# Nanobody design against a VapC family toxin

The target was a bacterial VapC family toxin from a type II toxin-antitoxin system.

Target sequence: MRVLLDTHTFLWAGLNSPKLSEHARAIFDDPAAQVSVSVVSLWEIAIKLGKGTLNLSEPFEPFVNRVLQELVVDRLPIKMPHLNCLTSLPYHHRDPFDRLLIAQALAEGVPLLSADAELDAYGLQRIW

Starting nanobody, numbered sequentially along the chain: EVQLVESGGGLVQAGGSLRLSCVASGITIKNDQMAWYRQPPGNERDWVATIIGSLTYYADSVKGRFTVSRDNAKNTLYLQMNSLEPEDTATYYCWDVDHKIWGQGTLVTVSS

The two are predicted to dock like this:
Amino acid sequence: MRVLLDTHTFLWAGLNSPKLSEHARAIFDDPAAQVSVSVVSLWEIAIKLGKGTLNLSEPFEPFVNRVLQELVVDRLPIKMPHLNCLTSLPYHHRDPFDRLLIAQALAEGVPLLSADAELDAYGLQRIW
Amino acid sequence: EVQLVESGGGLVQAGGSLRLSCVASGITIKNDQMAWYRQPPGNERDWVATIIGSLTYYADSVKGRFTVSRDNAKNTLYLQMNSLEPEDTATYYCWDVDHKIWGQGTLVTVSS
Repeated sequence: MRVLLDTHTFLWAGLNSPKLSEHARAIFDDPAAQVSVSVVSLWEIAIKLGKGTLNLSEPFEPFVNRVLQELVVDRLPIKMPHLNCLTSLPYHHRDPFDRLLIAQALAEGVPLLSADAELDAYGLQRIW
Repeated sequence: EVQLVESGGGLVQAGGSLRLSCVASGITIKNDQMAWYRQPPGNERDWVATIIGSLTYYADSVKGRFTVSRDNAKNTLYLQMNSLEPEDTATYYCWDVDHKIWGQGTLVTVSS
């Protein structure tokens, strides 16, 4: 099973937050699961750290590398099919990071692991 | 009254094909984003396919076997299902993303 994380889910998993659902935890524990984080989410995290709207006890690169290694998470780059999908998405959701994550989930044909029920408006698979 | 009505479900043997229809009334779906979902017995509703304008997107589990399409003259969304497997057994629902309306569902049973 392939799964794409949203930004908050990546952070919560890396911080071992109680905000992760039981279902989300089970996915990280499943050896058959192929979990990915988008470079879009990593970009969003870097921006928030630079602005001071997000704080981590570790520097950015060590934090990301630790989470990728410990949770066996692959990086998903931005590809042309993702951008093509994005050009047709409605503006129900204005956050540019979320919009590109939605487009990636649709184009890859994978569920998006996200607590944000507003994403259901995009005709994708959201799990939580 | 505004509604979506699915039809075309039934019992089919593994390897077979079915074509589902979702007929809209009270609204026009021509420019709408439409999706198919399915709910296996005792499980949550899973995404199957989405059509946005001329673009189509599919869940990994159905890629290459299922095709979503739309006939604007008939105000109807279709799901062509080929090479059916027992794991495709579910109630299939159409979803109008823009109007936020579900159909009533049509049951597909795939026997081994």

All structures and changes in binding came from computation, not measurement.

## 1. Gln33Met and Leu55Met

The binder's Gln33, in CDR1, rested against target Pro90, while Leu55, in CDR2, grazed target Asn84 and Ser88. The double variant was predicted to be better able to bind and became the baseline.

Met33 reached target Leu89, Pro90 and Tyr122, Met55 settled against target Asn84, and binder Tyr37 gained a hydrogen bond to the target's Tyr122 backbone. Methionine plausibly suited those nonpolar loop side chains better than an amide did, though this step could not divide the credit.

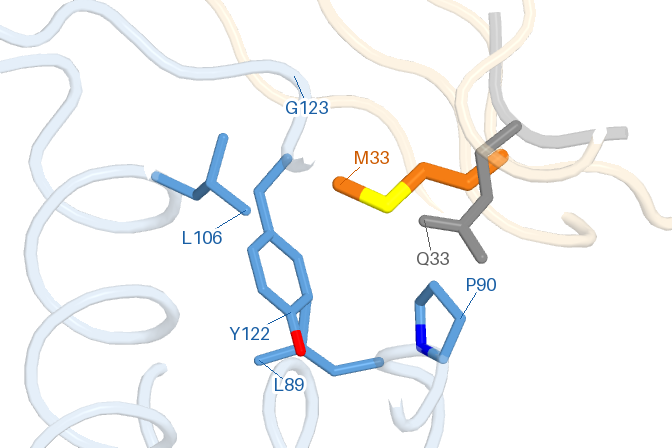
Gln33Met near target Leu89, Pro90 and Tyr122, with the old side chain gray, the new one orange and target residues blue. Each close-up shows one of several predicted models, with close polar atoms joined by dashes; a bond that most other predictions lack is treated as absent in the text.

## 2. Trp95Arg

Trp95, in the binder's CDR3, lightly touched target Asp120, Ala121 and Tyr122. The predicted consequence for complex formation was a large loss, so tryptophan stayed.

The variant could not be placed reliably on the target. Despite the nearby aspartate, a flexible cation apparently could not substitute for the broad ring, which may also have supported the binder's own structure.

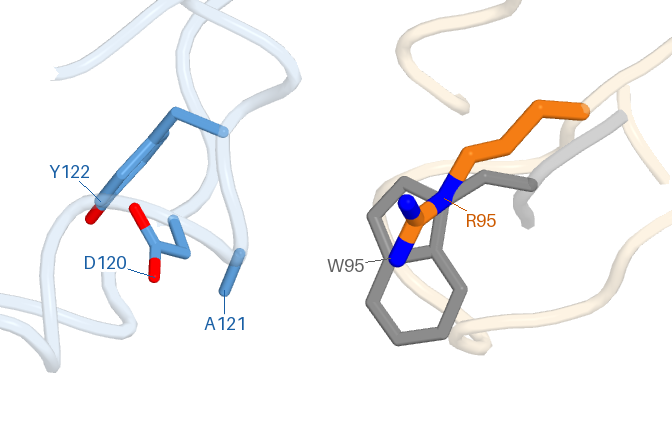
Trp95Arg beside target Asp120, Ala121 and Tyr122.

## 3. Tyr58Lys and Ala59Leu

Both CDR2 residues only brushed target Gly109. The model indicated impaired binding, and the pair was dropped.

The new residues still brushed Gly109, and binder Lys63 no longer lay near target Arg2. Separating like charges should help if anything, so the contacts did not explain the loss.

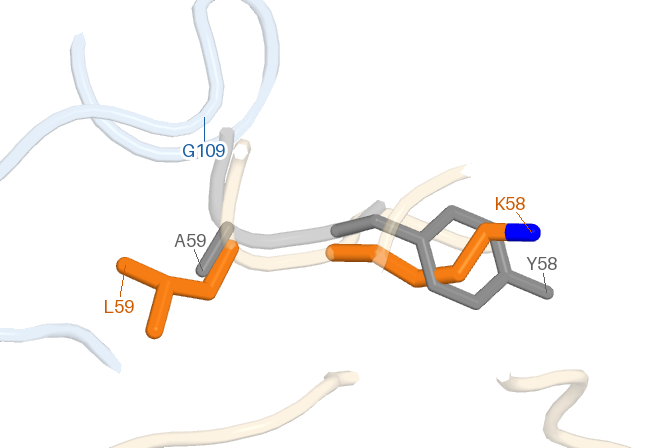
Tyr58Lys and Ala59Leu near target Gly109.

## 4. Tyr58Val

This time the binder's Tyr58, with its faint contact to target Gly109, was replaced alone. The variant was predicted to bind about as well, and the baseline stood.

Valine kept the faint contact, so the ring seemed dispensable. That cast suspicion on Leu59 in step 3, without clearing Lys58.

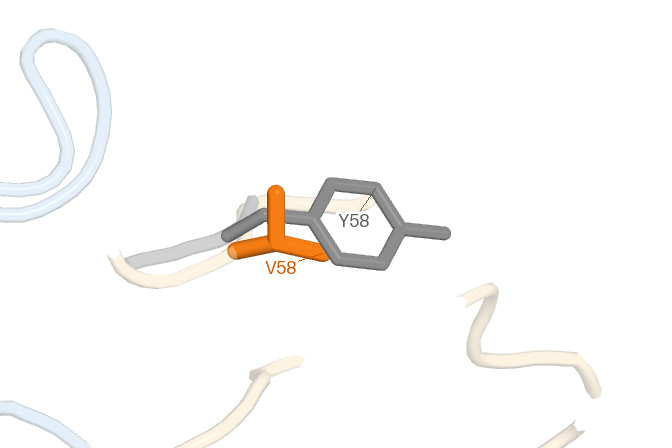
Tyr58Val, with no target residue near enough to draw.

## 5. Tyr57Trp, Tyr58Arg and Ala59Arg

Tyr57, in CDR2, lay against the target's helical residues Cys85, Leu106 and Ala107, while its two neighbors skimmed target Gly109. The computed effect was a large loss of binding, and all three replacements were discarded.

Trp57 kept the same partners, both arginines skimmed Gly109, and Arg59 also grazed target Gln125. The binder's framework Trp47 lost its packing against target Gly123, and Lys63 again parted from target Arg2. Extra bulk may have shifted the framework, but no single replacement could be blamed.

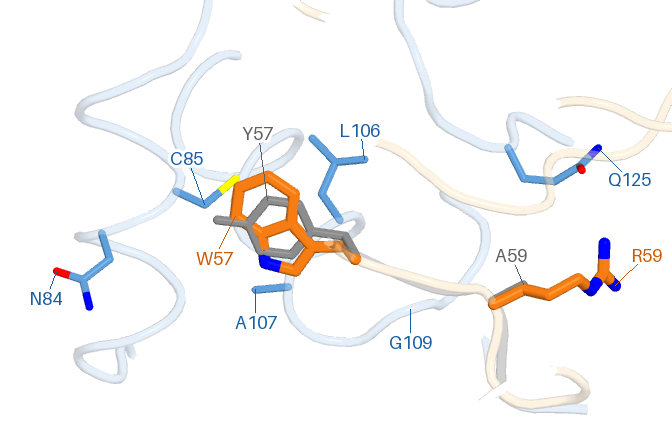
Tyr57Trp and Ala59Arg with target Cys85, Leu106, Ala107, Gly109 and Gln125.

## 6. Ile52Val, Tyr57Asp and Ala59Met

In CDR2, Ile52 leaned on target Ser88, Tyr57 covered target Cys85, Leu106 and Ala107, and Ala59 brushed target Gly109. Modelled binding was severely impaired, and the baseline was kept.

No dependable pose emerged. A carboxylate facing a nonpolar patch was the obvious suspect, although the other replacements could have contributed.

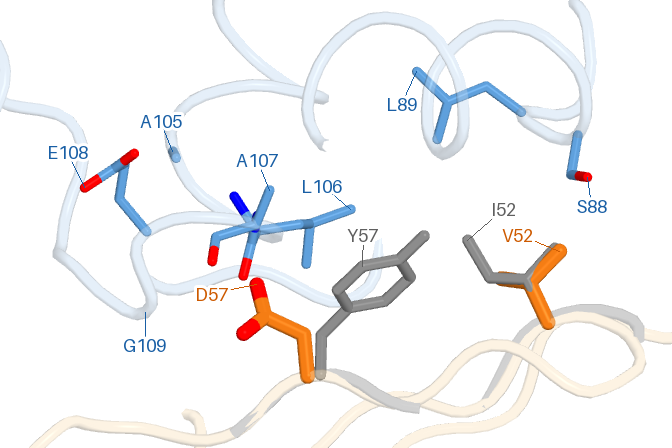
Tyr57Asp and Ile52Val overlaid on the baseline pose, near target Ser88, Leu106 and Ala107.

## 7. Met33Leu and Trp95Lys

The binder's Met33 contacted target Leu89, Pro90 and Tyr122, and Trp95 grazed target Asp120, Ala121 and Tyr122. This variant was predicted to be far less able to bind and was set aside.

Its position on the target was uncertain. As in step 2, a positive charge had replaced Trp95, which might have been enough and left the effect of Leu33 unknown.

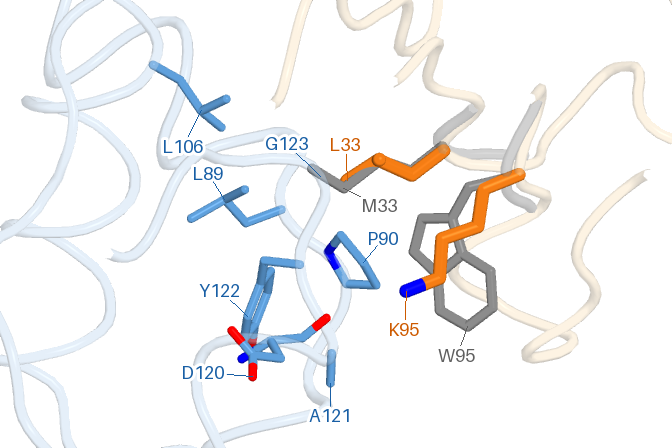
Met33Leu and Trp95Lys overlaid on the baseline pose, with target Leu89, Pro90, Ala121 and Tyr122.

## 8. Gly53Lys

Gly53, in the binder's CDR2, had no consistent contact with the target. The predicted consequence was a gain in binding, and Lys53 joined the baseline.

Lysine made only a glancing contact with target Ser88, too little to explain the gain. Replacing a flexible glycine might have steadied the loop.

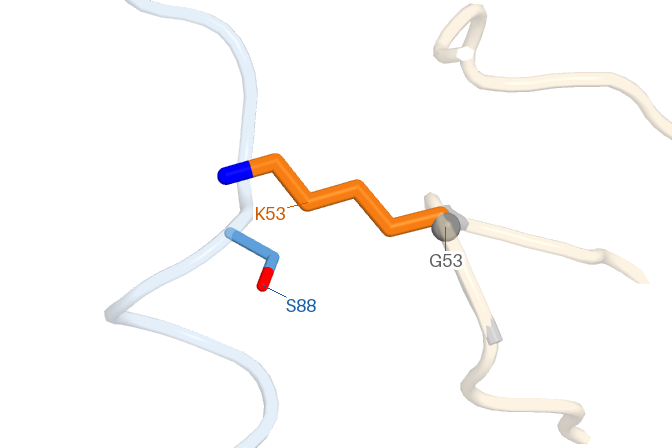
Gly53Lys beside target Ser88.

## 9. Met55Leu, Tyr58Arg and Lys100Arg

The binder's Met55 rested on target Asn84, Tyr58 brushed target Gly109, and Lys100, in CDR3, had no lasting target contact. The model indicated improved binding, so all three replacements were carried forward.

The restored Leu55 held the Asn84 contact, Arg58 brushed Gly109, and Arg100 stayed free of the target. Binder Ala35, in CDR1, now met target Gly123, hinting at a closer fit that could not be traced to one replacement. Met55 was evidently not essential, which pointed toward Met33 as the useful part of step 1.

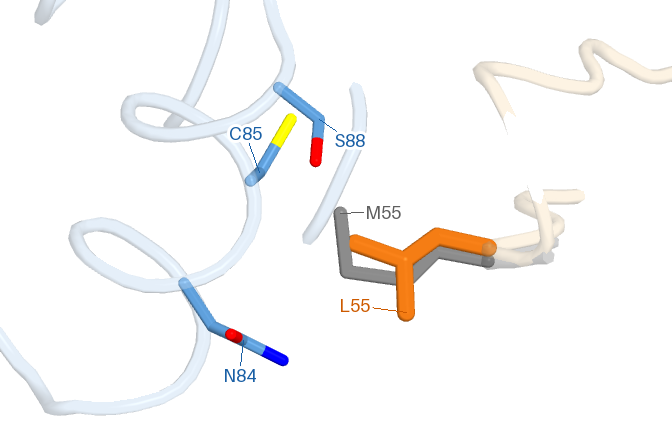
Met55Leu near target Asn84, Cys85 and Ser88.

## 10. Tyr57Lys

The ring of binder Tyr57 sat on target Cys85, Leu106 and Ala107. The lysine variant was predicted to be much less able to bind, so tyrosine remained.

No trustworthy complex was obtained. Together with step 6, this suggested that the patch needed a broad nonpolar face and accepted neither charge.

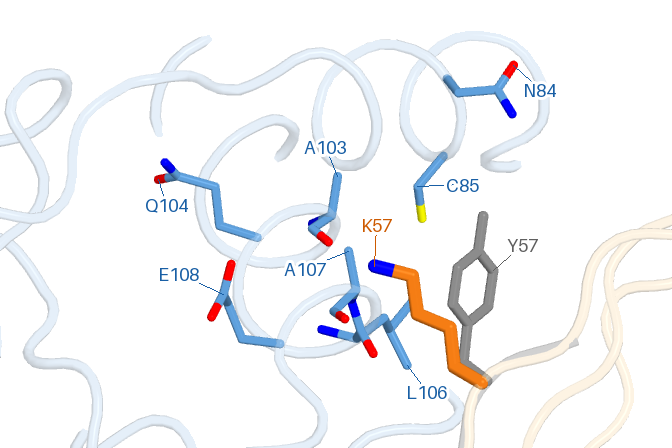
Tyr57Lys overlaid on the baseline pose, near target Cys85, Leu106 and Ala107.

## 11. Ala59Asp

The binder's Ala59 made only slight contact with target Gly109. The computed effect on binding was a loss, and alanine was retained.

Asp59 kept that contact, but binder Ala35 left target Gly123 and Lys63 moved away from target Arg2. Leucine, arginine, methionine and aspartate here had all appeared in poorer variants, so limited room was a plausible common cause, although only aspartate was tested alone.

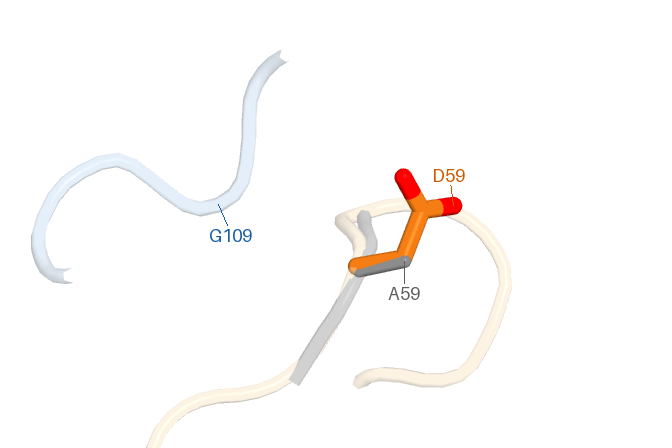
Ala59Asp beside target Gly109.

## 12. Arg58Gln

Binder Arg58 just reached target Gly109. Modelled binding was essentially unaltered, and arginine stayed in the baseline.

Glutamine made the same marginal contact. The positive charge therefore seemed unimportant, consistent with the tolerance seen in step 4.

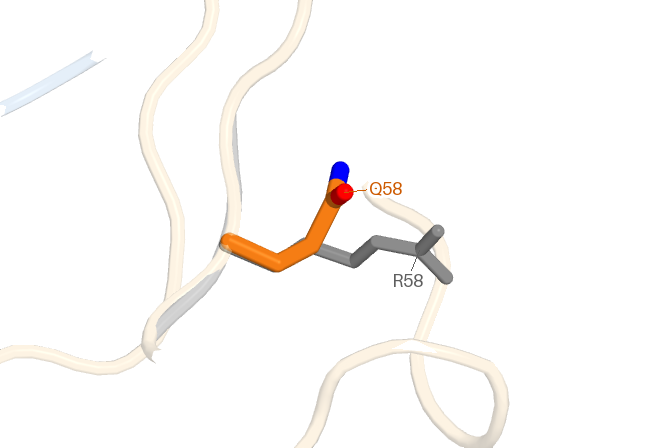
Arg58Gln, with no target residue within drawing range.

## 13. Ile52His

Ile52, in the binder's CDR2, pressed against target Ser88. The histidine variant was predicted to be far less able to bind and was not adopted.

His52 still lay against Ser88 and hydrogen-bonded to its side chain and backbone, while binder Val97 and Arg100 gained hydrogen bonds to target His92. However, binder Met33 lost target Tyr122 and Gly123, and Ala35 also lost Gly123. The ring probably shifted the binder, trading close packing for polar contacts that did not compensate.

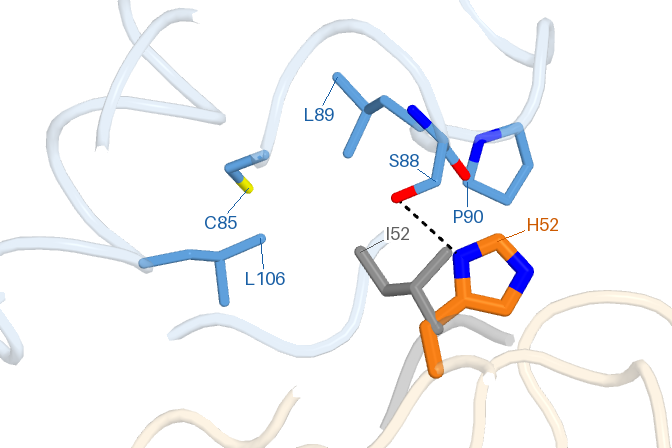
Ile52His near target Ser88, Leu89 and Pro90.

## 14. Met33Gln

By now the binder's Met33 touched target Leu89, Pro90, Tyr122 and Gly123. The predicted consequence of this reversion was a large loss of binding, so methionine stayed.

Gln33 kept Pro90 and Tyr122 and hydrogen-bonded to the latter's backbone, but gave up Leu89 and Gly123. Although binder Val97 picked up target His92, Ala35 lost target Gly123, and binder Tyr37 and Trp95 lost hydrogen bonds to the target backbone at Tyr122 and Ala121, respectively. This isolated the value of Met33, whose nonpolar chain seemed to seat the surrounding interface.

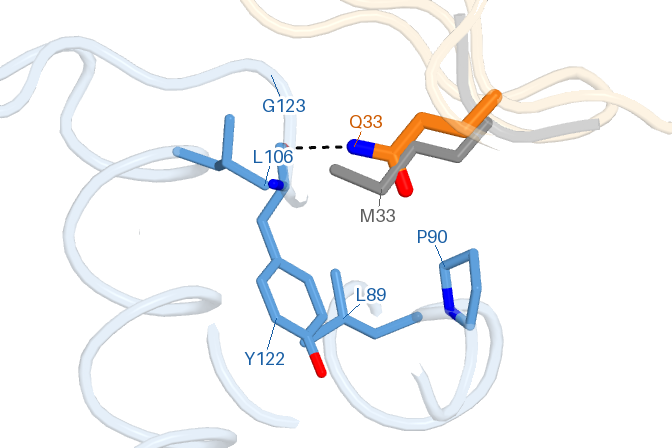
Met33Gln with target Leu89, Pro90, Tyr122 and Gly123.

## 15. Asp98Tyr

Asp98, in the binder's CDR3, grazed target Pro90 and His92. The model indicated impaired binding, and aspartate was kept.

Tyr98 found no stable partner on the target. The lost contacts were slight and explained little, though aspartate may have helped shape the loop.

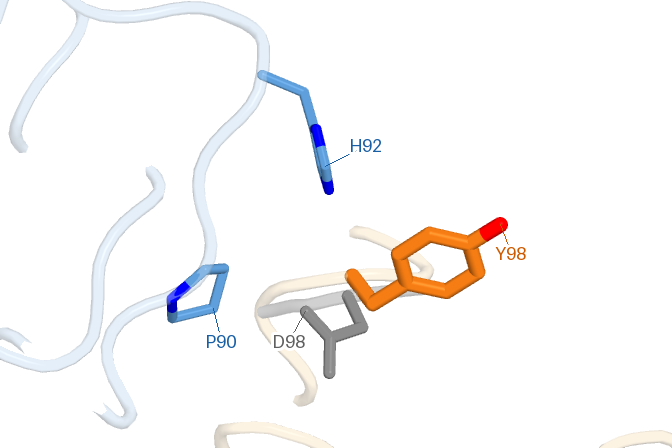
Asp98Tyr near target Pro90 and His92.

## 16. Tyr57Phe

This replacement removed the hydroxyl from the binder ring that covered target Cys85, Leu106 and Ala107. The variant was predicted to be about equally able to bind, and the baseline was unchanged.

Phe57 kept the same partners, suggesting that the ring mattered and the hydroxyl added little.

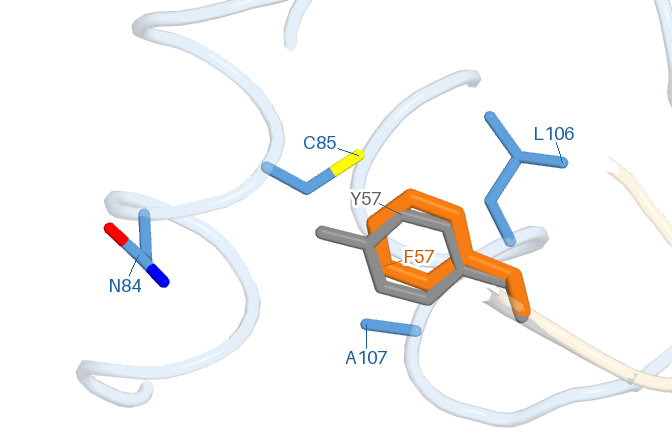
Tyr57Phe with target Cys85, Leu106 and Ala107.

## The resulting design

The best design came from step 9 and differed from the start by Gln33Met, Gly53Lys, Tyr58Arg and Lys100Arg. It was predicted to bind far better, with a confidently modelled interface.

Final sequence: EVQLVESGGGLVQAGGSLRLSCVASGITIKNDMMAWYRQPPGNERDWVATIIKSLTYRADSVKGRFTVSRDNAKNTLYLQMNSLEPEDTATYYCWDVDHRIWGQGTLVTVSS

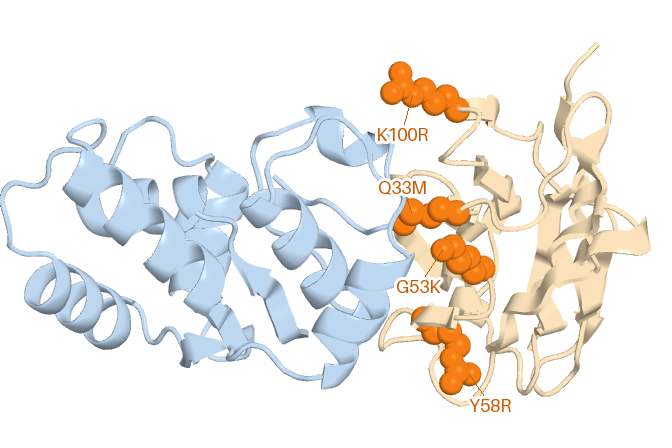
The whole final complex, with the target pale blue, the binder pale orange and side chains that differ from the start as orange spheres.

## What this target wants

The predictions favored nonpolar coverage of two target areas: binder Met33 on the loops carrying Leu89, Pro90, Tyr122 and Gly123, and tyrosine or phenylalanine at binder position 57 on Cys85, Leu106 and Ala107. They also favored keeping binder Trp95 against target Ala121 and Ile52 against target Ser88.

Binder Tyr37, Trp47 and Thr50 hydrogen-bonded to the target backbone from Tyr122 to Leu124, and binder Asp60 formed a salt bridge with target Arg2. These residues were never varied, so their importance was inferred from the structure alone.

Elsewhere on the binder, the predictions preferred lysine over glycine at 53, alanine at 59 and aspartate over tyrosine at 98, while 58 was permissive. They disfavored charge at 57, positive charge at 95, glutamine at 33 and histidine at 52. New hydrogen bonds did not make up for lost packing around target Tyr122 and Gly123.